# Reshaping a minibinder against a deazaflavin-dependent nitroreductase

Target, an enzyme sequence from Actinomycetota: MVSDHAYARFSSSLGARGLRLAGRFNVAVYRLSRGRLMSKVGRAPVLLLTTTGRRSGQPRTAPLLYLDDGGRFVVIGSNAGNPRAAAWALNLRADPDAEVEIRGRRQRVRARVASGAERDELWRRMNEQYAGFEDYRARTSRDIPVLVLDPV

Starting binder, 90 residues: EMERYVKLFKEIYRLAKEASSENADVSKYDSKFIFAIGEERFEKFLKFIGKNEKLLKRFEEIVSKPEYDKETIKEMEKFFDELEEYAKQQ

Backbone model:
Amino acid sequence: MVSDHAYARFSSSLGARGLRLAGRFNVAVYRLSRGRLMSKVGRAPVLLLTTTGRRSGQPRTAPLLYLDDGGRFVVIGSNAGNPRAAAWALNLRADPDAEVEIRGRRQRVRARVASGAERDELWRRMNEQYAGFEDYRARTSRDIPVLVLDPV
Amino acid sequence: EMERYVKLFKEIYRLAKEASSENADVSKYDSKFIFAIGEERFEKFLKFIGKNEKLLKRFEEIVSKPEYDKETIKEMEKFFDELEEYAKQQ
């Protein structure tokens, strides 16, 4: 089994086009299997997040690790340790309405950025599921946002 | 060698279709997906199909579909069959 840290190093090594196509391939396998494959990294579950592209206005779908917090979905905008923010995180700042897909079922959500004690608590809980977030934090000087996706 | 990579990715799609059943035993797929999604294999696969921009665009279109109904699955299967034939000719 690939460790969280080994997976984090792999996801960080792809070039930009490779990352886009790898992400699209992951989404395709996830959707074709109705969320039964590509739905976990170790113990951490995966959802598909669709945001509105801030420049194009077109839907953009990305696979993200998430925490189910009483029906709210928590995601982390680490962008695999990249110094630039993840595209989906920037899209949510411009338009916080989005859609999640879990096990083939789609649900509308509205995003908000967690702050203070809430952010710290959610960060800790996310790291309990997937330790690779610590590797990503070590690679960047920017604050990594923690976002809560509330069902609407 | 490239034929083997094409067959591997074709097999991933067939396994994903099997796994769509609620009664499917998905435990047997985890190790295959870990190996198949490895950086080196996926990069080599992309470089191979990238030699033909038409094939690369078709791959991108297929993996970008919002839904996978019966028609889309047939299109995917046809694409992978054609890609396998292309690989044999190389």

The binder lies along a helical stretch of the target, where nonpolar Leu21, Phe25 and Leu32 sit among Arg17, Arg24 and Arg31. All structures and binding outcomes here come from computation, not experiment.

Each candidate changes the reference, meaning the best binder so far. Residues belong to the binder unless marked as the target's.

## Candidate 1: F42L and M76L

Problem: With F42L and M76L, is predicted binding better, worse or the same?

Solution: Worse, so the reference stays. Phe42 in helix 3 packs against target Leu21, Ala22 and Phe25, while Met76 in helix 5 only grazes target Leu32. Losing the ring may be costly, but no reliable pose emerges to check this.

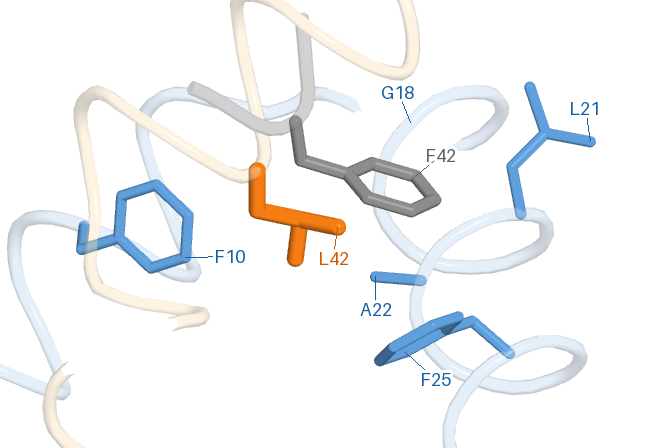
F42L near target Leu21, Ala22 and Phe25, with the old side chain gray, the new orange and target residues blue. Here and below, any dashes link polar atoms that lie close in one sampled model; the description keeps to bonds found in a majority of the models.

## Candidate 2: Y13M and S20G

Problem: Do Y13M and S20G make the modelled binder stickier?

Solution: Yes, stickier, and this becomes the reference. In helix 1, Met13 keeps tyrosine's contact with target Phe25 but not Leu32. Gly20 trades packing for a backbone hydrogen bond to target Arg34, and Ala19 gains one to target Arg36. Glycine's flexibility may help the backbone meet this loop.

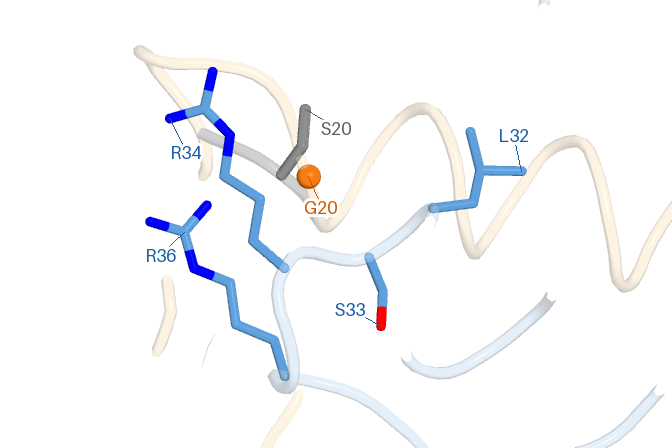
S20G near target Ser33, Arg34 and Arg36.

## Candidate 3: K17Y and E39G

Problem: Are K17Y and E39G predicted to be favourable or unfavourable for binding?

Solution: Neither, so the reference stays. Tyr17 in helix 1 rests on target Leu32 as lysine does, and position 39 in helix 3 only brushes target Phe10 either way.

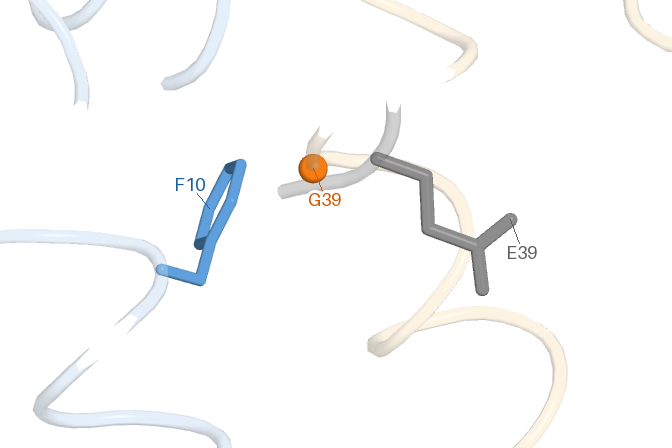
E39G near target Phe10.

## Candidate 4: K47V and E67W

Problem: Are K47V and E67W expected to harm binding?

Solution: Yes, severely, and both are dropped. Position 47 in helix 3 makes no lasting contact. Loop residue 67 goes from skimming target Arg106 to packing on target Ala28, while Phe59 and Val63 lose target Phe25. The bulky indole may dislodge helix 4.

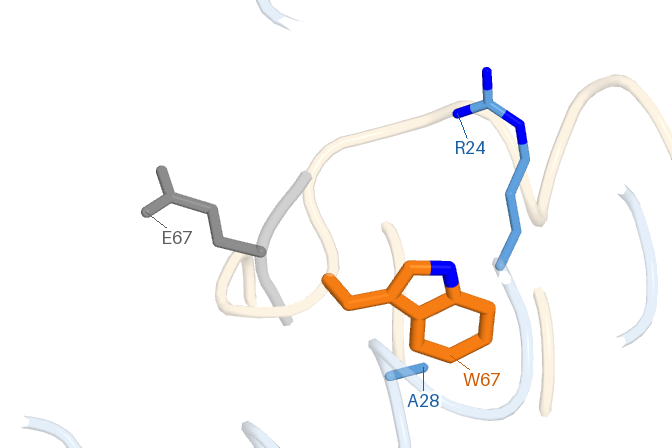
E67W near target Arg24 and Ala28, with the old binder overlaid on the new pose.

## Candidate 5: A24F, S31N, E43D and E60I

Problem: How does predicted binding compare after A24F, S31N, E43D and E60I?

Solution: About the same, so none is kept. Loop residue Asn31 gains a backbone hydrogen bond with target Lys40, while Phe24 remains peripheral. Asp43 loses the hydrogen bond to target Ser13, and Ile60 forfeits salt bridges to target Arg17 and Arg24. Gains and losses may cancel.

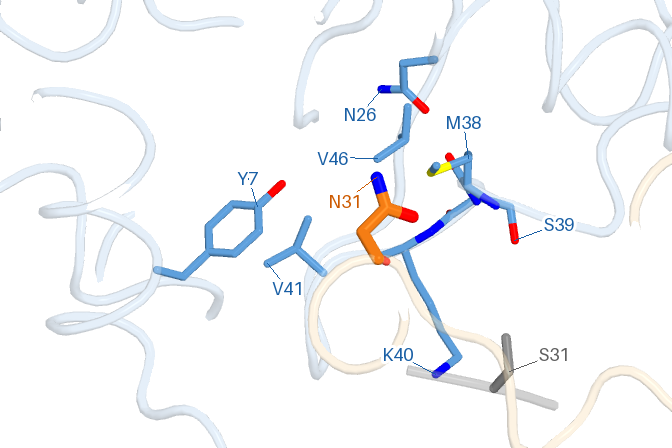
S31N near target Met38, Lys40 and Val41, with the old binder overlaid on the new pose.

## Candidate 6: E22K, I49L, L56E and V63T

Problem: Should E22K, I49L, L56E and V63T make the model stickier?

Solution: Yes, and all four enter the reference. In helix 4, Glu56 replaces packing on target Arg17 with salt bridges to target Arg17 and Arg20. Thr63 swaps nonpolar contacts for hydrogen bonds to target Arg24. Polar partners plausibly suit these arginines, though no change is tested alone. Lys22 and Leu49 make no stable contact.

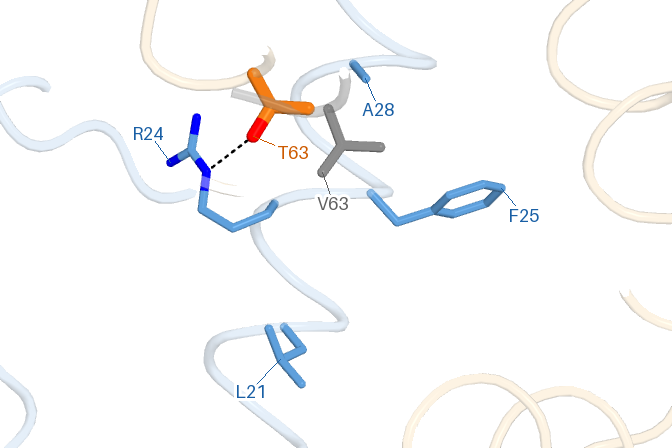
V63T near target Arg24, Phe25 and Ala28.

## Candidate 7: F59L and E67D

Problem: State whether F59L with E67D is computed to favour binding.

Solution: Unfavourable, so the reference stays. Loop residue Asp67 preserves the salt bridge to target Arg106. In helix 4, Leu59 retains target Arg24 but loses target Phe25, making the missing aromatic ring the likelier cause.

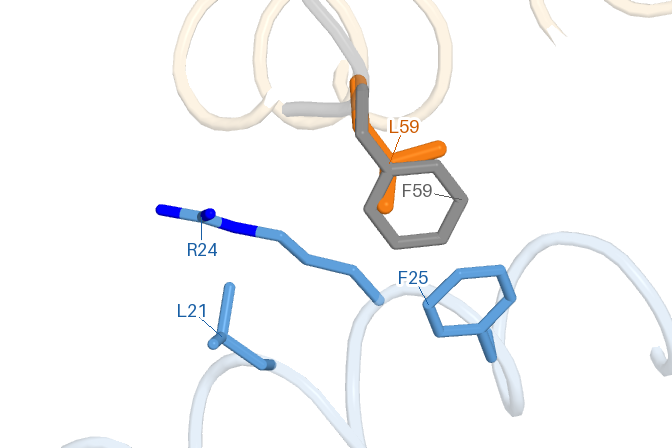
F59L near target Arg24 and Phe25.

## Candidate 8: E39P and E43K

Problem: Are E39P and E43K likely to harm modelled binding?

Solution: No, they look neutral and are not kept. In helix 3, Pro39 still packs on target Phe10. Lys43 keeps target Leu14 and adds a hydrogen bond to target Ser13. Charge seems unimportant along this uncharged patch.

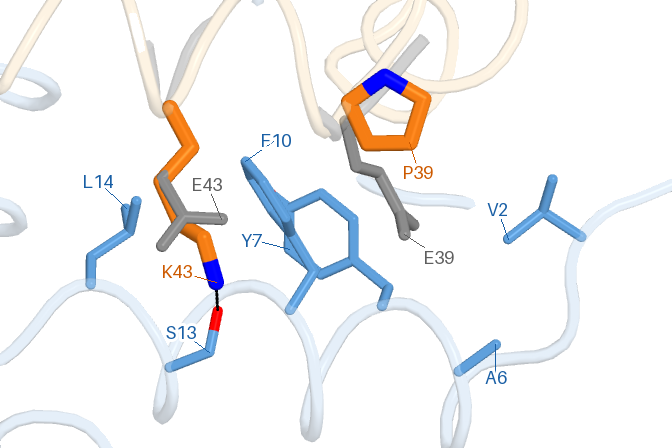
E43K and E39P near target Phe10, Ser13 and Leu14.

## Candidate 9: L15D and F80V

Problem: Do L15D and F80V leave predicted binding better, worse or the same?

Solution: Worse, and both are dropped. Val80 in helix 5 lacks phenylalanine's contact with target Phe25, and Met13 loses it too. Leu15 only grazes target Leu37 and Asp15 has no steady partner, but aspartate may also destabilise helix 1.

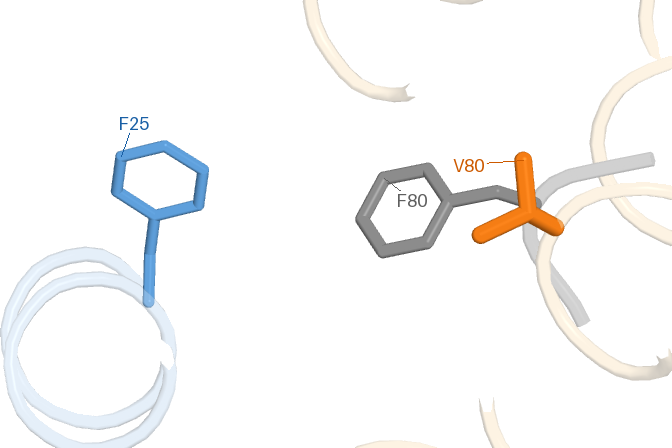
F80V near target Phe25.

## Candidate 10: A16F and E56F

Problem: Is the binder predicted to be stickier with A16F and E56F?

Solution: No, far less sticky, so the reference stays. Ala16 in helix 1 touches target Val29 and shares a backbone hydrogen bond with target Ser33. Phe16 adds target Leu37 but loses that bond, perhaps through crowding. Phe56 still touches target Arg17 and Arg20 but cannot form salt bridges.

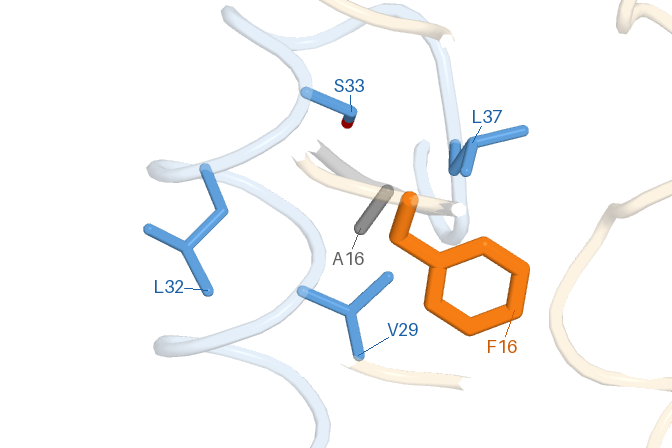
A16F near target Val29, Ser33 and Leu37.

## Candidate 11: A16N and F59Q

Problem: Does the prediction favour A16N with F59Q?

Solution: No, the pair is strongly unfavourable and is dropped. No dependable pose emerges. Both changes put polar amides where nonpolar groups meet target Val29 and Phe25, and burying unpaired amides is generally costly.

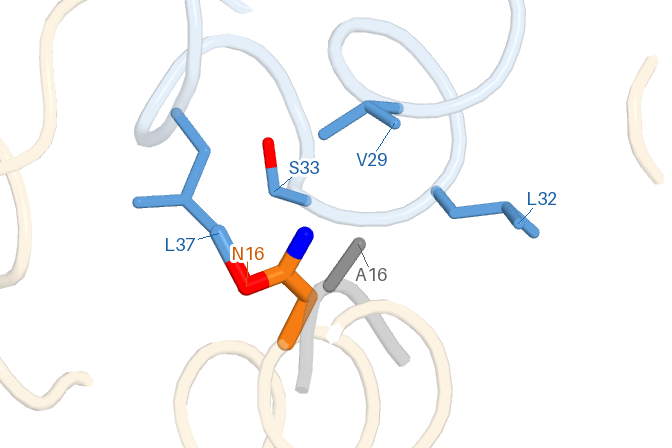
A16N near target Val29 and Ser33.

## Candidate 12: A16L, I34K, S64V and P66F

Problem: Are A16L, I34K, S64V and P66F expected to be harmful to binding?

Solution: Yes, very, and none is kept. The pose is too uncertain to read. Lys34 puts charge where isoleucine packs on target Met38, Val64 removes a hydroxyl near target Arg24, and Phe66 alters a loop bonded to target Arg106. Position 16 again grows, suggesting limited room, though always alongside other changes.

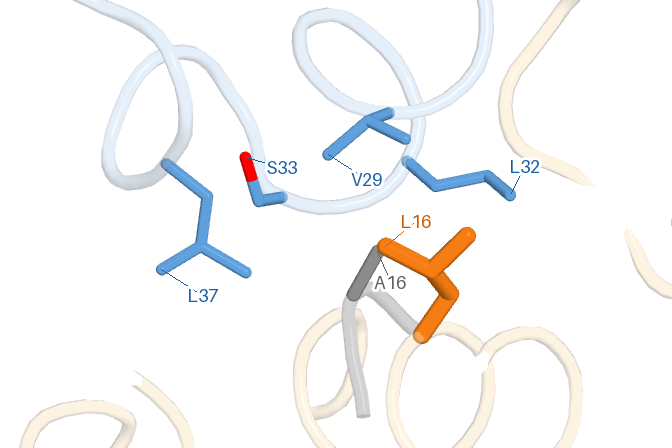
A16L near target Val29 and Ser33.

## Candidate 13: A19W and Y68M

Problem: Is predicted binding better, worse or the same with A19W and Y68M?

Solution: The same, so the reference stays. Loop residue Met68 covers target Ala28, Arg31 and Leu32 as tyrosine does, so a ring seems optional. Trp19 in helix 1 keeps target Leu37 but loses the backbone bond to target Arg36.

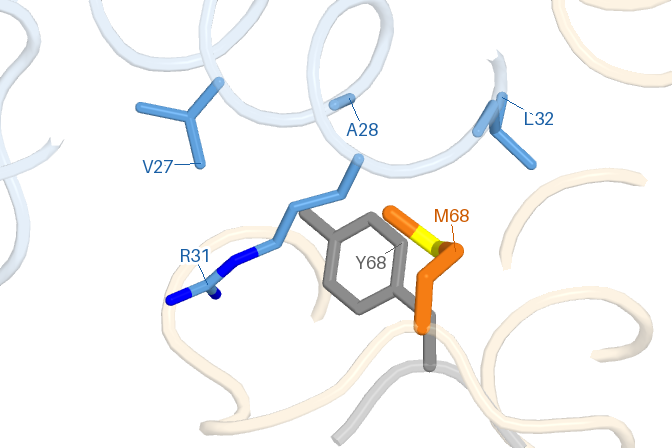
Y68M near target Ala28, Arg31 and Leu32.

## Candidate 14: S64Q and E77D

Problem: Do S64Q and E77D give a stickier binder in the model?

Solution: Yes, and it becomes the reference. In helix 4, Ser64 hardly reaches target Arg24. The longer Gln64 hydrogen-bonds to it and to the backbone of target Thr61, and packs on target Arg60. That reach probably explains the gain, since position 77 in helix 5 makes no steady contact.

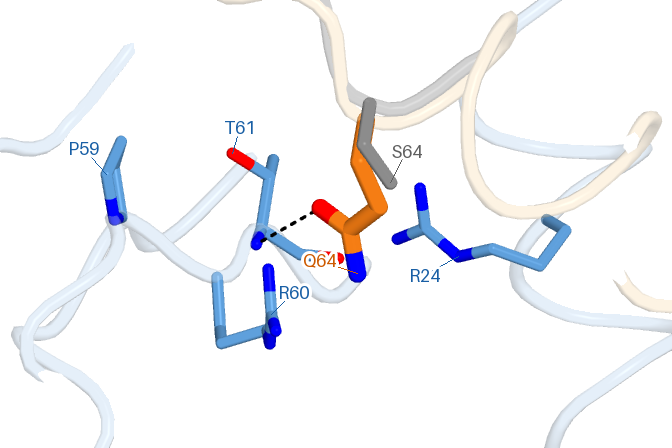
S64Q near target Arg24, Arg60 and Thr61.

## Candidate 15: F9H, A19R, S21L and F59V

Problem: Are F9H, A19R, S21L and F59V favourable for predicted binding?

Solution: Strongly unfavourable, so the reference stays. The pose shifts. His9 in helix 1 still meets target Phe25, but Val59 loses it. Arg19 and Leu21 lose backbone bonds to target Arg36, possibly in part through repulsion between the arginines.

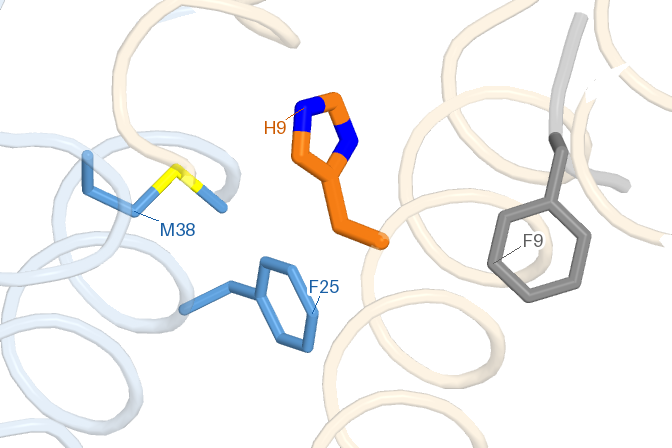
F9H near target Phe25 and Met38, with the old binder overlaid on the new pose.

## Candidate 16: A24G and G38K

Problem: Are A24G and G38K likely to hurt computed binding?

Solution: No, likely neutral, and neither is kept. Both lie in loops. Gly24 gains a backbone hydrogen bond to target Arg36 without evident benefit, and position 38 has no lasting partner.

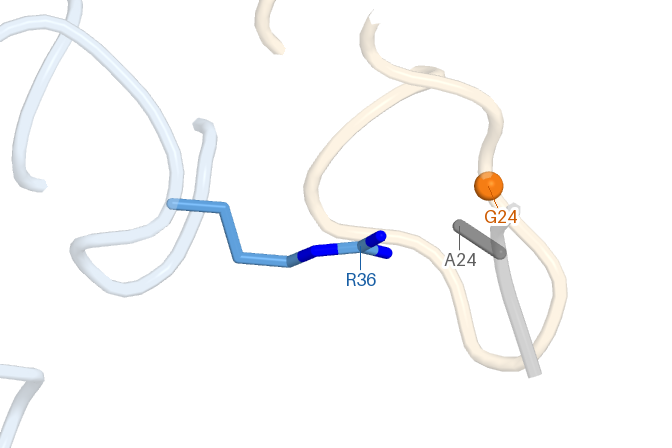
A24G near target Arg36.

## Candidate 17: F9P and Q64H

Problem: How do F9P and Q64H affect predicted binding?

Solution: It is about the same, so the reference stays. Pro9 still touches target Phe25. His64 loses target Thr61 but keeps the hydrogen bond to target Arg24 and packing on target Arg60, which may suffice.

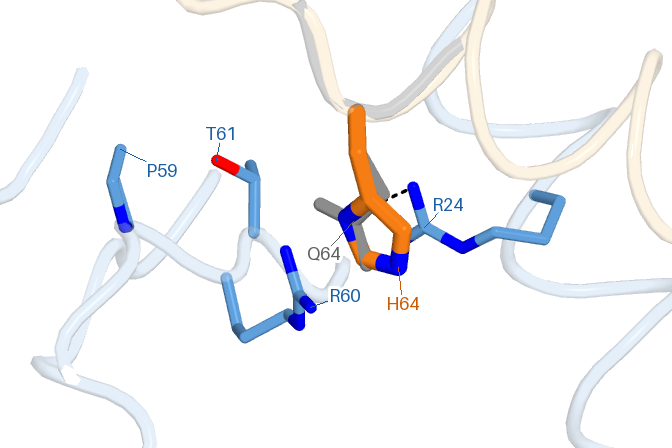
Q64H near target Arg24, Arg60 and Thr61.

## What the predictions favor

Candidate 14 is the best overall, with predicted binding far better than the start. It carries Y13M, S20G, E22K, I49L, L56E, V63T, S64Q and E77D.

Final sequence: EMERYVKLFKEIMRLAKEAGSKNADVSKYDSKFIFAIGEERFEKFLKFLGKNEKLEKRFEEITQKPEYDKETIKEMDKFFDELEEYAKQQ

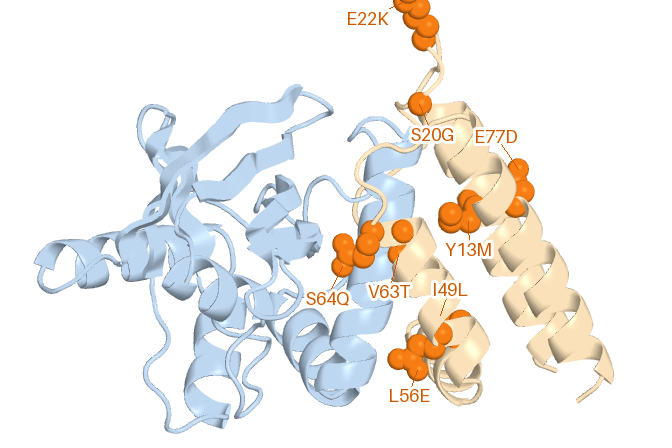
The final complex, with the target pale blue, the binder pale orange and side chains that differ from the start as orange spheres.

Because changes come in groups, these preferences are inferences. The predictions favor a nonpolar cluster around target Phe25, with phenylalanine at 42, 59 and 80. They favor a small residue at 16, close to target Val29 and Ser33, and backbone hydrogen bonds from the end of helix 1 and its loop to target Arg36.

The target's arginines appear to want polar partners: glutamate at 56 for Arg17 and Arg20, threonine at 63 and a long hydrogen-bonding side chain at 64 for Arg24, and an acid at 67 for Arg106. Positions 9, 39, 43 and 68 look more tolerant. The changes to avoid are shrinking those three phenylalanines, enlarging Ala16, and putting bulky aromatics at 56 or 67.